# Binder mutations at the helicase ATP-binding domain of human CHD9

A phenylalanine on a target helix, with a glutamate and an isoleucine a turn away, marks this site on chromodomain-helicase-DNA-binding protein 9 (CHD9). The starting binder is a 63-residue miniprotein whose two helices both reach that aromatic ring.

Target sequence: LFNWYNRRNCILADEMGLGKTIQSITFLYEILLTGIRGPFLIIAPLSTIANWEREFRTWTDINVVVYHGSLISRQMIQQYEMYFRDSQGRIIRGAYRFQAIITTFEMILGGCGELNAIEWRCVIIDEAHRLKNKNCKLLEGLKLMNLEHKVLLTGTPLQNTVEELFSLLHFLEPL

Starting binder: PSLRERVQRGLGEAQADFLVRLRALARRYRDDPVRRDREFRALMRGYQRAQIATLRREIARAQ

A model of the two together, with the target as the first chain:
């Protein structure tokens, strides 16, 4: 019923009804607790963004930023939530106010200069089946980003097809 | 078990192993942030390879 490996510090088994979102958040929190710094990127469907934000706030004390929406909304996020600034308003290099950003597939598909300028420690993709070969635009968008590590988490939806596995493999190991 | 269930189990096993190793890394290099970061990057590459191995194994099994 419980996760035998990590009773006090880990994701509980699915038998307890905990969702994929909690598993992903606990994974990131474990990394941060070791003293490894972000930034981390979560890419999720727009319909799930609010749930991701709520679960981060429920289970962690990390600073997470939801980055999507209108140009004005994104400019405000960039101005006030992403960077430390000196007394003249200039961005202080080498540090971020956040440990993780949650964004949408739509932001990646349309190309986002702000997200492309960040050196991401790790990217997590919710609903990774959206990486199927027929959606070449999403993979092209990801290639524009500076991603140090790409990993699949156990909560990733799978549709029980070999074609999906090839698409996931291509994401992890582009050739 | 289904293809989906086998893949999810393999990915879960890789994640559990990663977390065990991550905690050991944190204890071993608590006071050495440079080495901790270097070893973390190596650990992440190993985790990615384990995910790739899982996918390749299940593809081969299904063919």
């Amino acid at each position: 019923l419980f996760n035998w490996y990590n009773r006090r510090n880990c994701i509980l088994a699915d038998e307890m009804g905990l969702g994929k979102t909690i598993q992903s958040i606990t994974f990131l929190y474990e990394i941060l607790l070791t003293g490894i710094r972000g930034p981390f990127l979560i890419i999720a469907p727009l319909s799930t963004i609010a749930n991701w934000e709520r679960e981060f706030r429920t289970w962690t004390d990390i600073n997470v930023v939801v980055y999507h929406g209108s140009l004005i909304s994104r400019q405000m996020i960039q101005q006030y939530e992403m960077y430390f600034r000196d007394s003249q308003g200039r961005i202080i290099r080498g540090a971020y106010r956040f440990q993780a950003i949650i964004t949408t597939f739509e932001m990646i598909l349309g190309g986002c200069g702000e997200l492309n300028a960040i050196e991401w420690r790790c990217v997590i993709i919710d609903e990774a089946h959206r990486l199927k070969n027929k959606n070449c635009k999403l993979l092209e968008g990801l290639k524009l980003m500076n991603l140090e590590h790409k990993v699949l988490l156990t909560g990733t939806p799978l549709q029980n097809t070999v074609e999906e596995l090839f698409s996931l493999l291509h994401f992890l190991e582009p050739l | 078990p289904s293809l989906r269930e086998r893949v999810q189990r393999g990915l879960g096993e890789a994640q559990a192993d990663f977390l065990v190793r991550l905690r050991a890394l944190a204890r071993r290099y608590r006071d050495d942030p440079v080495r901790r970061d270097r070893e973390f990057r190596a650990l992440m590459r190993g985790y990615q390879r384990a995910q790739i191995a899982t996918l390749r194994r299940e593809i081969a099994r299904a063919q």

All structures and binding effects here are computed, and however plausible, none has been measured. Each design mutates the reference, meaning the best binder so far, and is compared with it.

## 1. R4N, Q15T, L25M and Q48A

In the starting binder, R4 lies against target L158 and N160, and Q15 contacts target F27 and hydrogen-bonds to T154. L25 has no steady partner, while Q48 hydrogen-bonds to the backbone of target L172.

Predicted affinity increases, and this design becomes the reference. N4 keeps a backbone hydrogen bond to target N160 and meets P157. T15 only grazes target F27, and M25 and A48 make no lasting contact. Both glutamines' hydrogen bonds appear dispensable, but the contacts do not explain the gain.

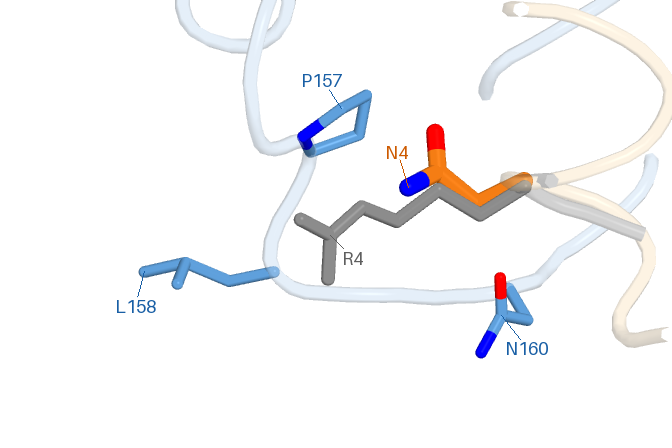
R4N beside target P157, L158 and N160, with the old side chain gray, the new one orange and target residues blue. Dashes in these pictures mark polar contacts in a single prediction; the description keeps to bonds found in a majority of the models.

## 2. V7W and M44Q

V7 rests on target L165, and M44 on target H149.

The pair is computed to be unfavorable and is discarded. W7 additionally reaches target L168, and Q44 reaches target R8. Despite these gains, the indole may be too bulky, or the amide a poor substitute for nonpolar methionine.

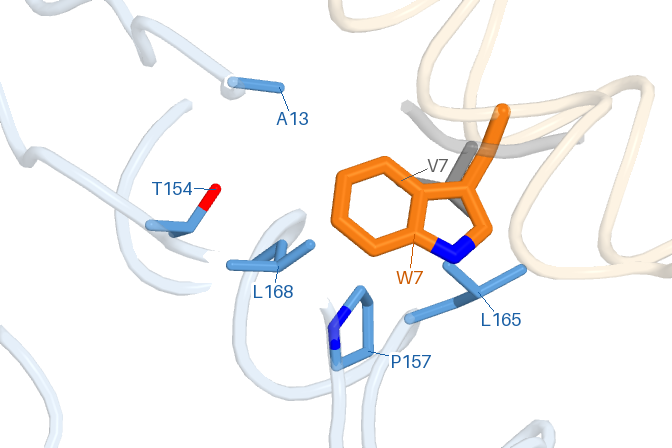
V7W with target P157, L165 and L168.

## 3. L19F and R41P

L19 contacts target E30. R41 forms a salt bridge with target E148 but sits near the like-charged target R121.

Together the mutations are predicted to boost binding, and both enter the reference. F19 spans target F27, E30 and I31, while P41 brushes target E148 and H149. Broader aromatic packing and relief of charge repulsion are both plausible causes.

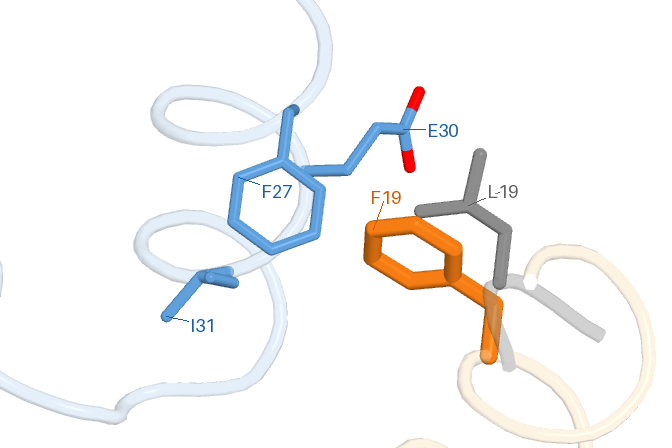
L19F with target F27, E30 and I31.

## 4. Q8E, D37P and Q51A

Q8 lightly touches target A13, D14, E15 and L158. D37 pairs with target R37 and R121. Q51 lies along target C10 and I11, hydrogen-bonding to the I11 backbone.

Predicted affinity is far lower, and no reliable binding pose emerges. Each mutation is a possible cause: E8 brings negative charge toward an acidic loop, P37 forfeits salt bridges and may distort helix 2, and A51 cannot make the side-chain hydrogen bond.

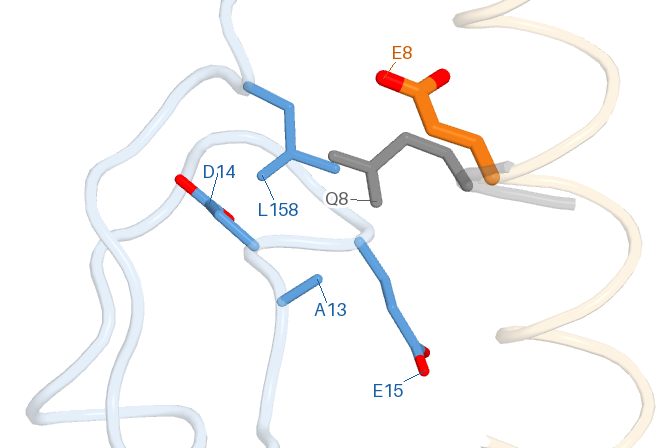
Q8E laid onto the reference pose, near target D14, E15 and L158.

## 5. N4Y and A24E

N4 contacts target N160 and makes a backbone hydrogen bond to it, whereas A24 has no steady partner.

The predicted effect is negative, so the reference stands. Y4 reproduces the asparagine's contacts, and E24 stays off the target. Binder F19 loses target I31, but the local contacts offer no clear explanation.

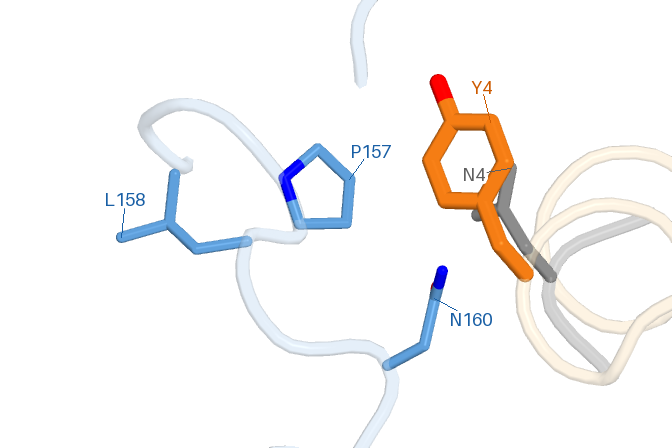
N4Y with target P157, L158 and N160.

## 6. L22S, D37W and F40W

L22 covers target I31 and T34, and D37 pairs with target R37 and R121. F40 nestles among target I31, I36, R121, C122 and H149.

This combination is computed to be strongly unfavorable, leaving the binder's placement uncertain. Serine probably gives up hydrophobic cover, W37 cannot form salt bridges, and W40 may overfill its pocket.

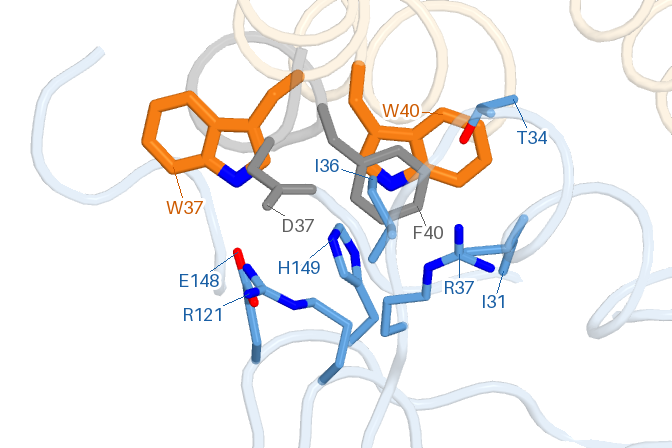
F40W and D37W with target I31, I36, R37, R121 and H149.

## 7. N4T and P41Y

N4 sits against target N160, and P41 only skims target E148 and H149.

Predicted affinity decreases sharply. T4 adds a hydrogen bond to target N160, and Y41 settles on target H149. Meanwhile binder F40 loses H149, and binder F19 loses target I31. The tyrosine may displace its neighbor F40, although the threonine could also contribute.

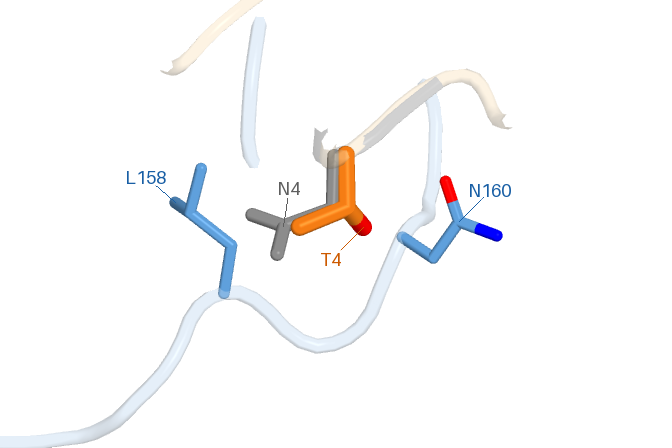
N4T with target L158 and N160.

## 8. F18W, R23P and F40L

F18 leans on target F27, R23 forms a salt bridge with target E30, and F40 fills the pocket between target I31 and H149.

The mutations are predicted to diminish binding greatly, and no dependable pose is found. Proline removes the charge pair and likely disrupts helix 1. The larger W18 and smaller L40 may also fit poorly.

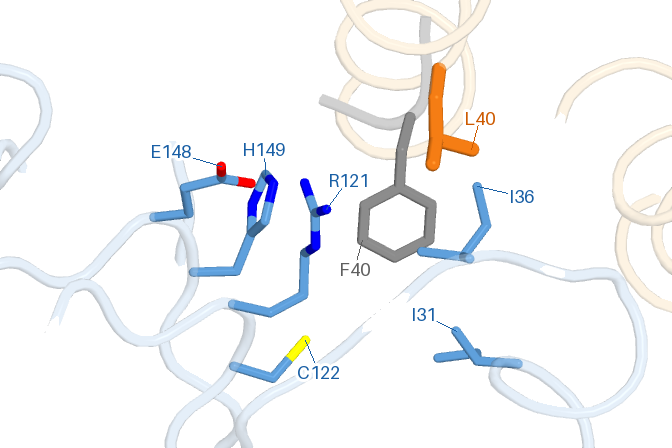
F40L laid onto the reference pose, among target I31, I36, R121 and H149.

## 9. Q8V, E13A and R45E

Q8 makes only glancing contact with the target's A13–E15 loop and L158. Binder E13 has no steady partner, and R45 lies near the like-charged target R8.

Predicted affinity is higher, and all three mutations are carried forward. V8 packs against target A13, E15 and L158, and binder V7 also gains L158. Binder A13 remains free, while E45 grazes target R7 and R8. Closer nonpolar packing and reduced repulsion may both help.

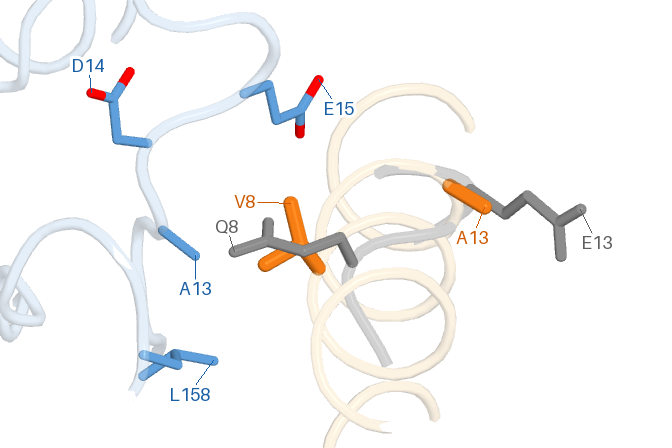
Q8V and E13A with target A13, D14, E15 and L158.

## 10. E45K, Y47S, L55I and E58Y

E45 borders target R7 and R8, and Y47 rests on target C10 and F27. L55 contacts target L168 and L169, while E58 brushes target L165.

The predicted effect is strongly negative, and the complex cannot be modelled with confidence. K45 restores positive charge near the arginines, and S47 removes a ring from target F27. Either could be costly, though I55 and Y58 cannot be ruled out.

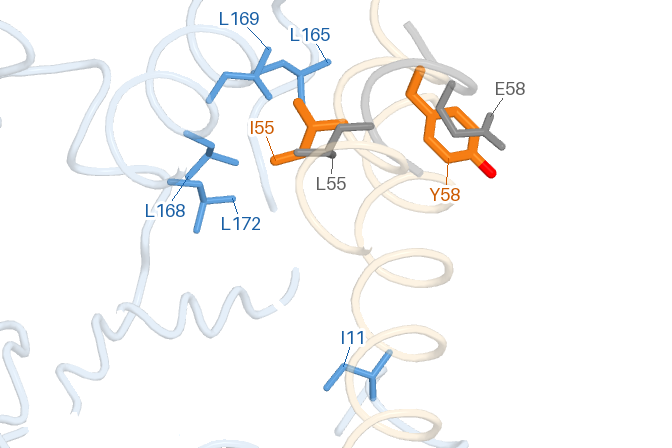
L55I and E58Y with target L165, L168 and L169.

## 11. F18L and M44K

F18 contacts target F27, and M44 lies across target R8, N9, C10 and H149.

Predicted affinity is much lower, with no trustworthy pose. Lysine would place a positive charge in a packed position near target R8, and leucine may cover F27 less well than a ring does.

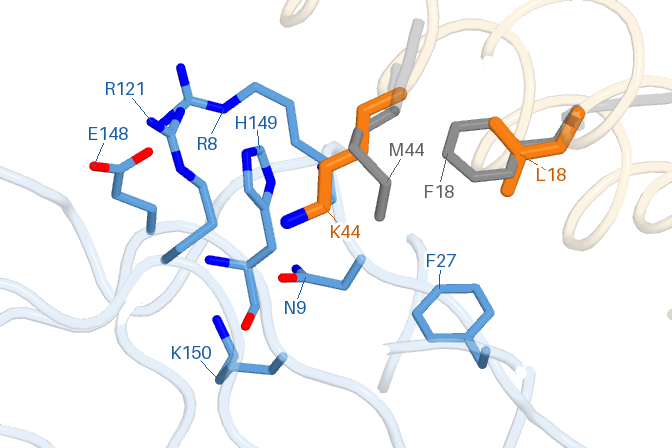
M44K and F18L laid onto the reference pose, with target R8, N9, F27 and H149.

## 12. A13E, T15Q and E45R

These mutations restore starting residues. Binder A13 has no steady partner, T15 grazes target L12, and E45 lightly touches target R7 and R8.

The reversion is computed to be highly unfavorable. None of the restored residues holds a steady contact, and binder F19 loses target I31. R45 may be repelled by the target arginines. V8 is still present, so it evidently cannot offset these changes.

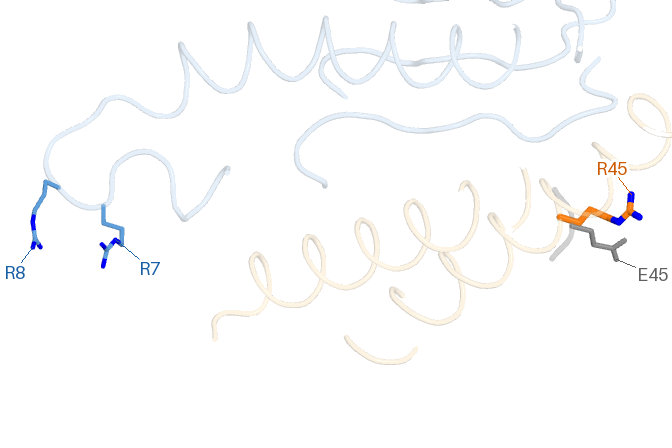
E45R with target R7 and R8.

## 13. F40I, E45Q and Y47W

F40 contacts target I31, I36, R121 and H149. E45 sits near target R7 and R8, and Y47 lies on target C10 and F27.

Predicted affinity decreases substantially. I40 retains only target I36, and Q45 has no lasting partner. W47 adds target L12, but binder F18 loses target F27 and binder F19 loses target I31. An underfilled pocket at position 40 or crowding by the indole could be responsible.

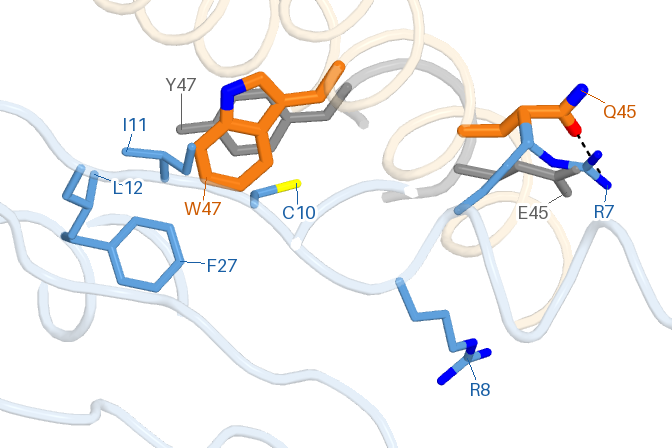
Y47W and E45Q with target R7, R8, C10, L12 and F27.

## 14. N4Q and R56W

In the current reference, N4 hydrogen-bonds to target N160 and the L158 backbone. R56 lies on target L169 and forms a salt bridge with target E173.

The pair is predicted to diminish binding. Q4 preserves the hydrogen bonds, while W56 contacts target F166 and L169 but gives up the salt bridge. The added packing may not repay that loss.

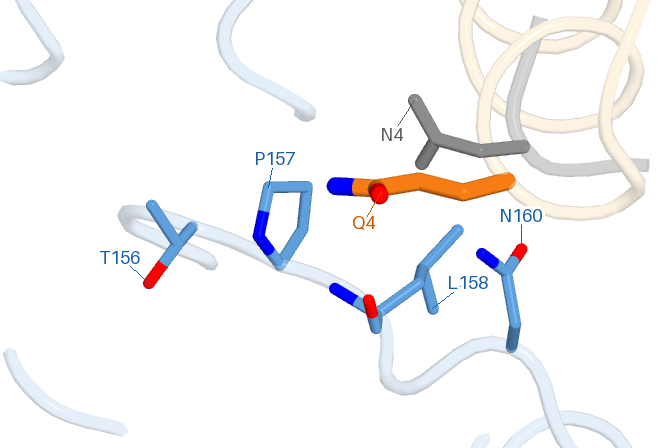
N4Q with target P157, L158 and N160.

## 15. V8A, L11T, A48L and E58R

V8 packs against target A13, E15 and L158. The others touch the target only lightly: L11 at I11 and A13, A48 at R7–N9 and L172, and E58 at L165.

The predicted effect is large and negative, and the binder shifts. A8 now meets target M16, T11 has no steady contact, and L48 skims target H149–V151. R58 hydrogen-bonds to target N160 and contacts L165, both of which binder L3 loses. Trimming the nonpolar side chains at positions 8 and 11 may loosen helix 1.

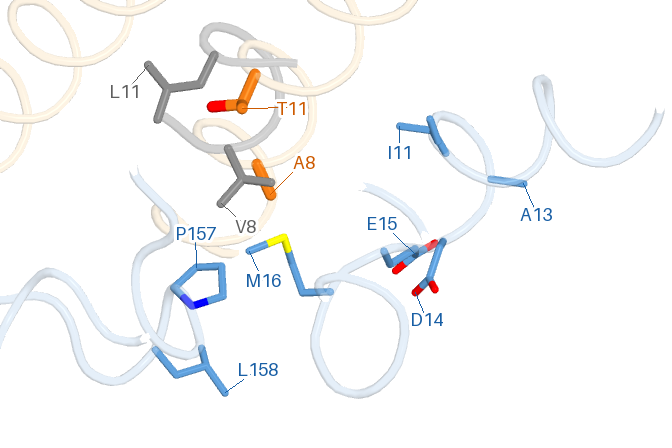
V8A and L11T with target I11, A13, E15, M16 and L158.

## 16. N4R, F19L and M44L

N4 bonds to target L158 and N160, F19 spans target F27, E30 and I31, and M44 covers target R8–C10 and H149.

Predicted affinity is far lower. R4 keeps the hydrogen bonds, but L19 retains only target E30, and L44 merely brushes target C10, C122 and H149. Leucine seems to lack both phenylalanine's breadth and methionine's flexible reach.

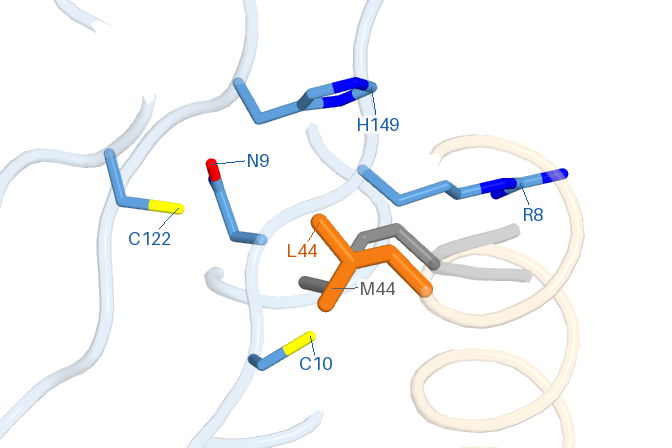
M44L with target R8, N9, C10 and H149.

## 17. F19L and I52K

F19 covers target F27, E30 and I31, while I52 sits against target L169, L172 and E173.

These mutations are predicted to diminish binding markedly. K52 keeps its neighbors and gains a salt bridge with target E173, but L19 again reaches only target E30. The recurring loss points to the ring at position 19, although a charge beside the target leucines may also be costly.

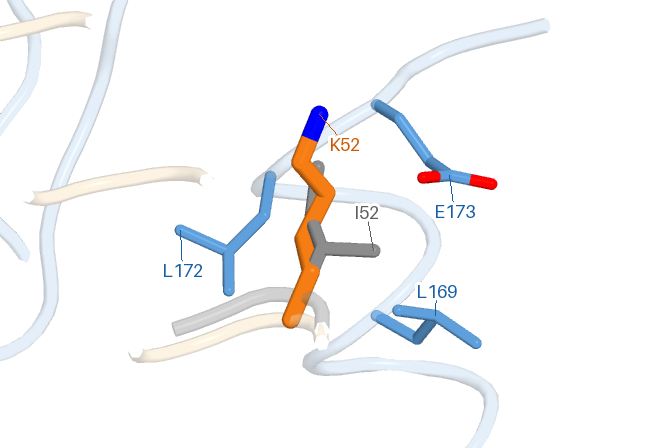
I52K with target L169, L172 and E173.

## 18. P41G, I52N and L55M

P41 now rests on target H149. I52 contacts target L169, L172 and E173, and L55 contacts target L168 and L169.

The set is computed to be unfavorable and is not kept. G41 has little contact with target H149. N52 hydrogen-bonds to target E173 but loses L172, and M55 trades target L168 for I11. Reduced cover of the target leucines is a plausible cause.

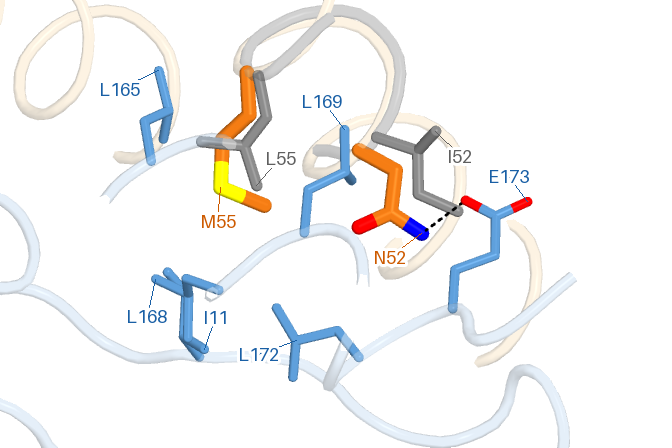
L55M and I52N with target I11, L168, L169, L172 and E173.

## The best design

Design 9 is the best overall, with a confidently modelled interface and much higher predicted affinity than the start. It carries R4N, Q8V, E13A, Q15T, L19F, L25M, R41P, R45E and Q48A.

Final binder: PSLNERVVRGLGAATADFFVRLRAMARRYRDDPVRRDREFPALMEGYARAQIATLRREIARAQ

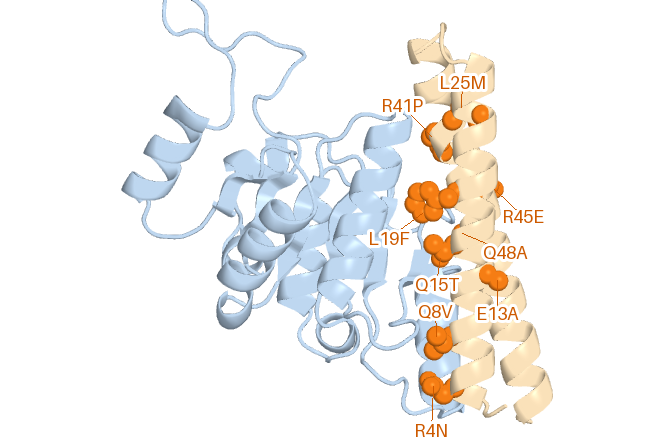
The final complex, with the target pale blue, the binder pale orange and side chains that differ from the start as orange spheres.

## What the predictions favor

Because mutations come in groups, individual preferences remain inferences. The predictions favor aromatic binder residues F18, F19 and Y47 around target F27, with F19, L22 and F40 covering target I31. Position 40 seems to need phenylalanine's size, and position 44 a flexible, nonpolar methionine. Aliphatic side chains suit the remaining nonpolar surface: V7 and V8 at target L158, and L3, I52, L55 and I59 along the target helix bearing L165–L172.

The favored polar contacts are hydrogen bonds from binder N4 to target L158 and N160, and from binder Q51 to the target I11 backbone. Binder R23, D37 and R56 form salt bridges with target E30, R121 and E173, respectively.

The predictions argue against positive charge at binder positions 41, 44 and 45 near the target's arginines, against shrinking the aromatic side chains, and against introducing tryptophan at the interface positions tried. Proline is tolerated at position 41, but designs placing it at 23 or 37 have no reliable pose.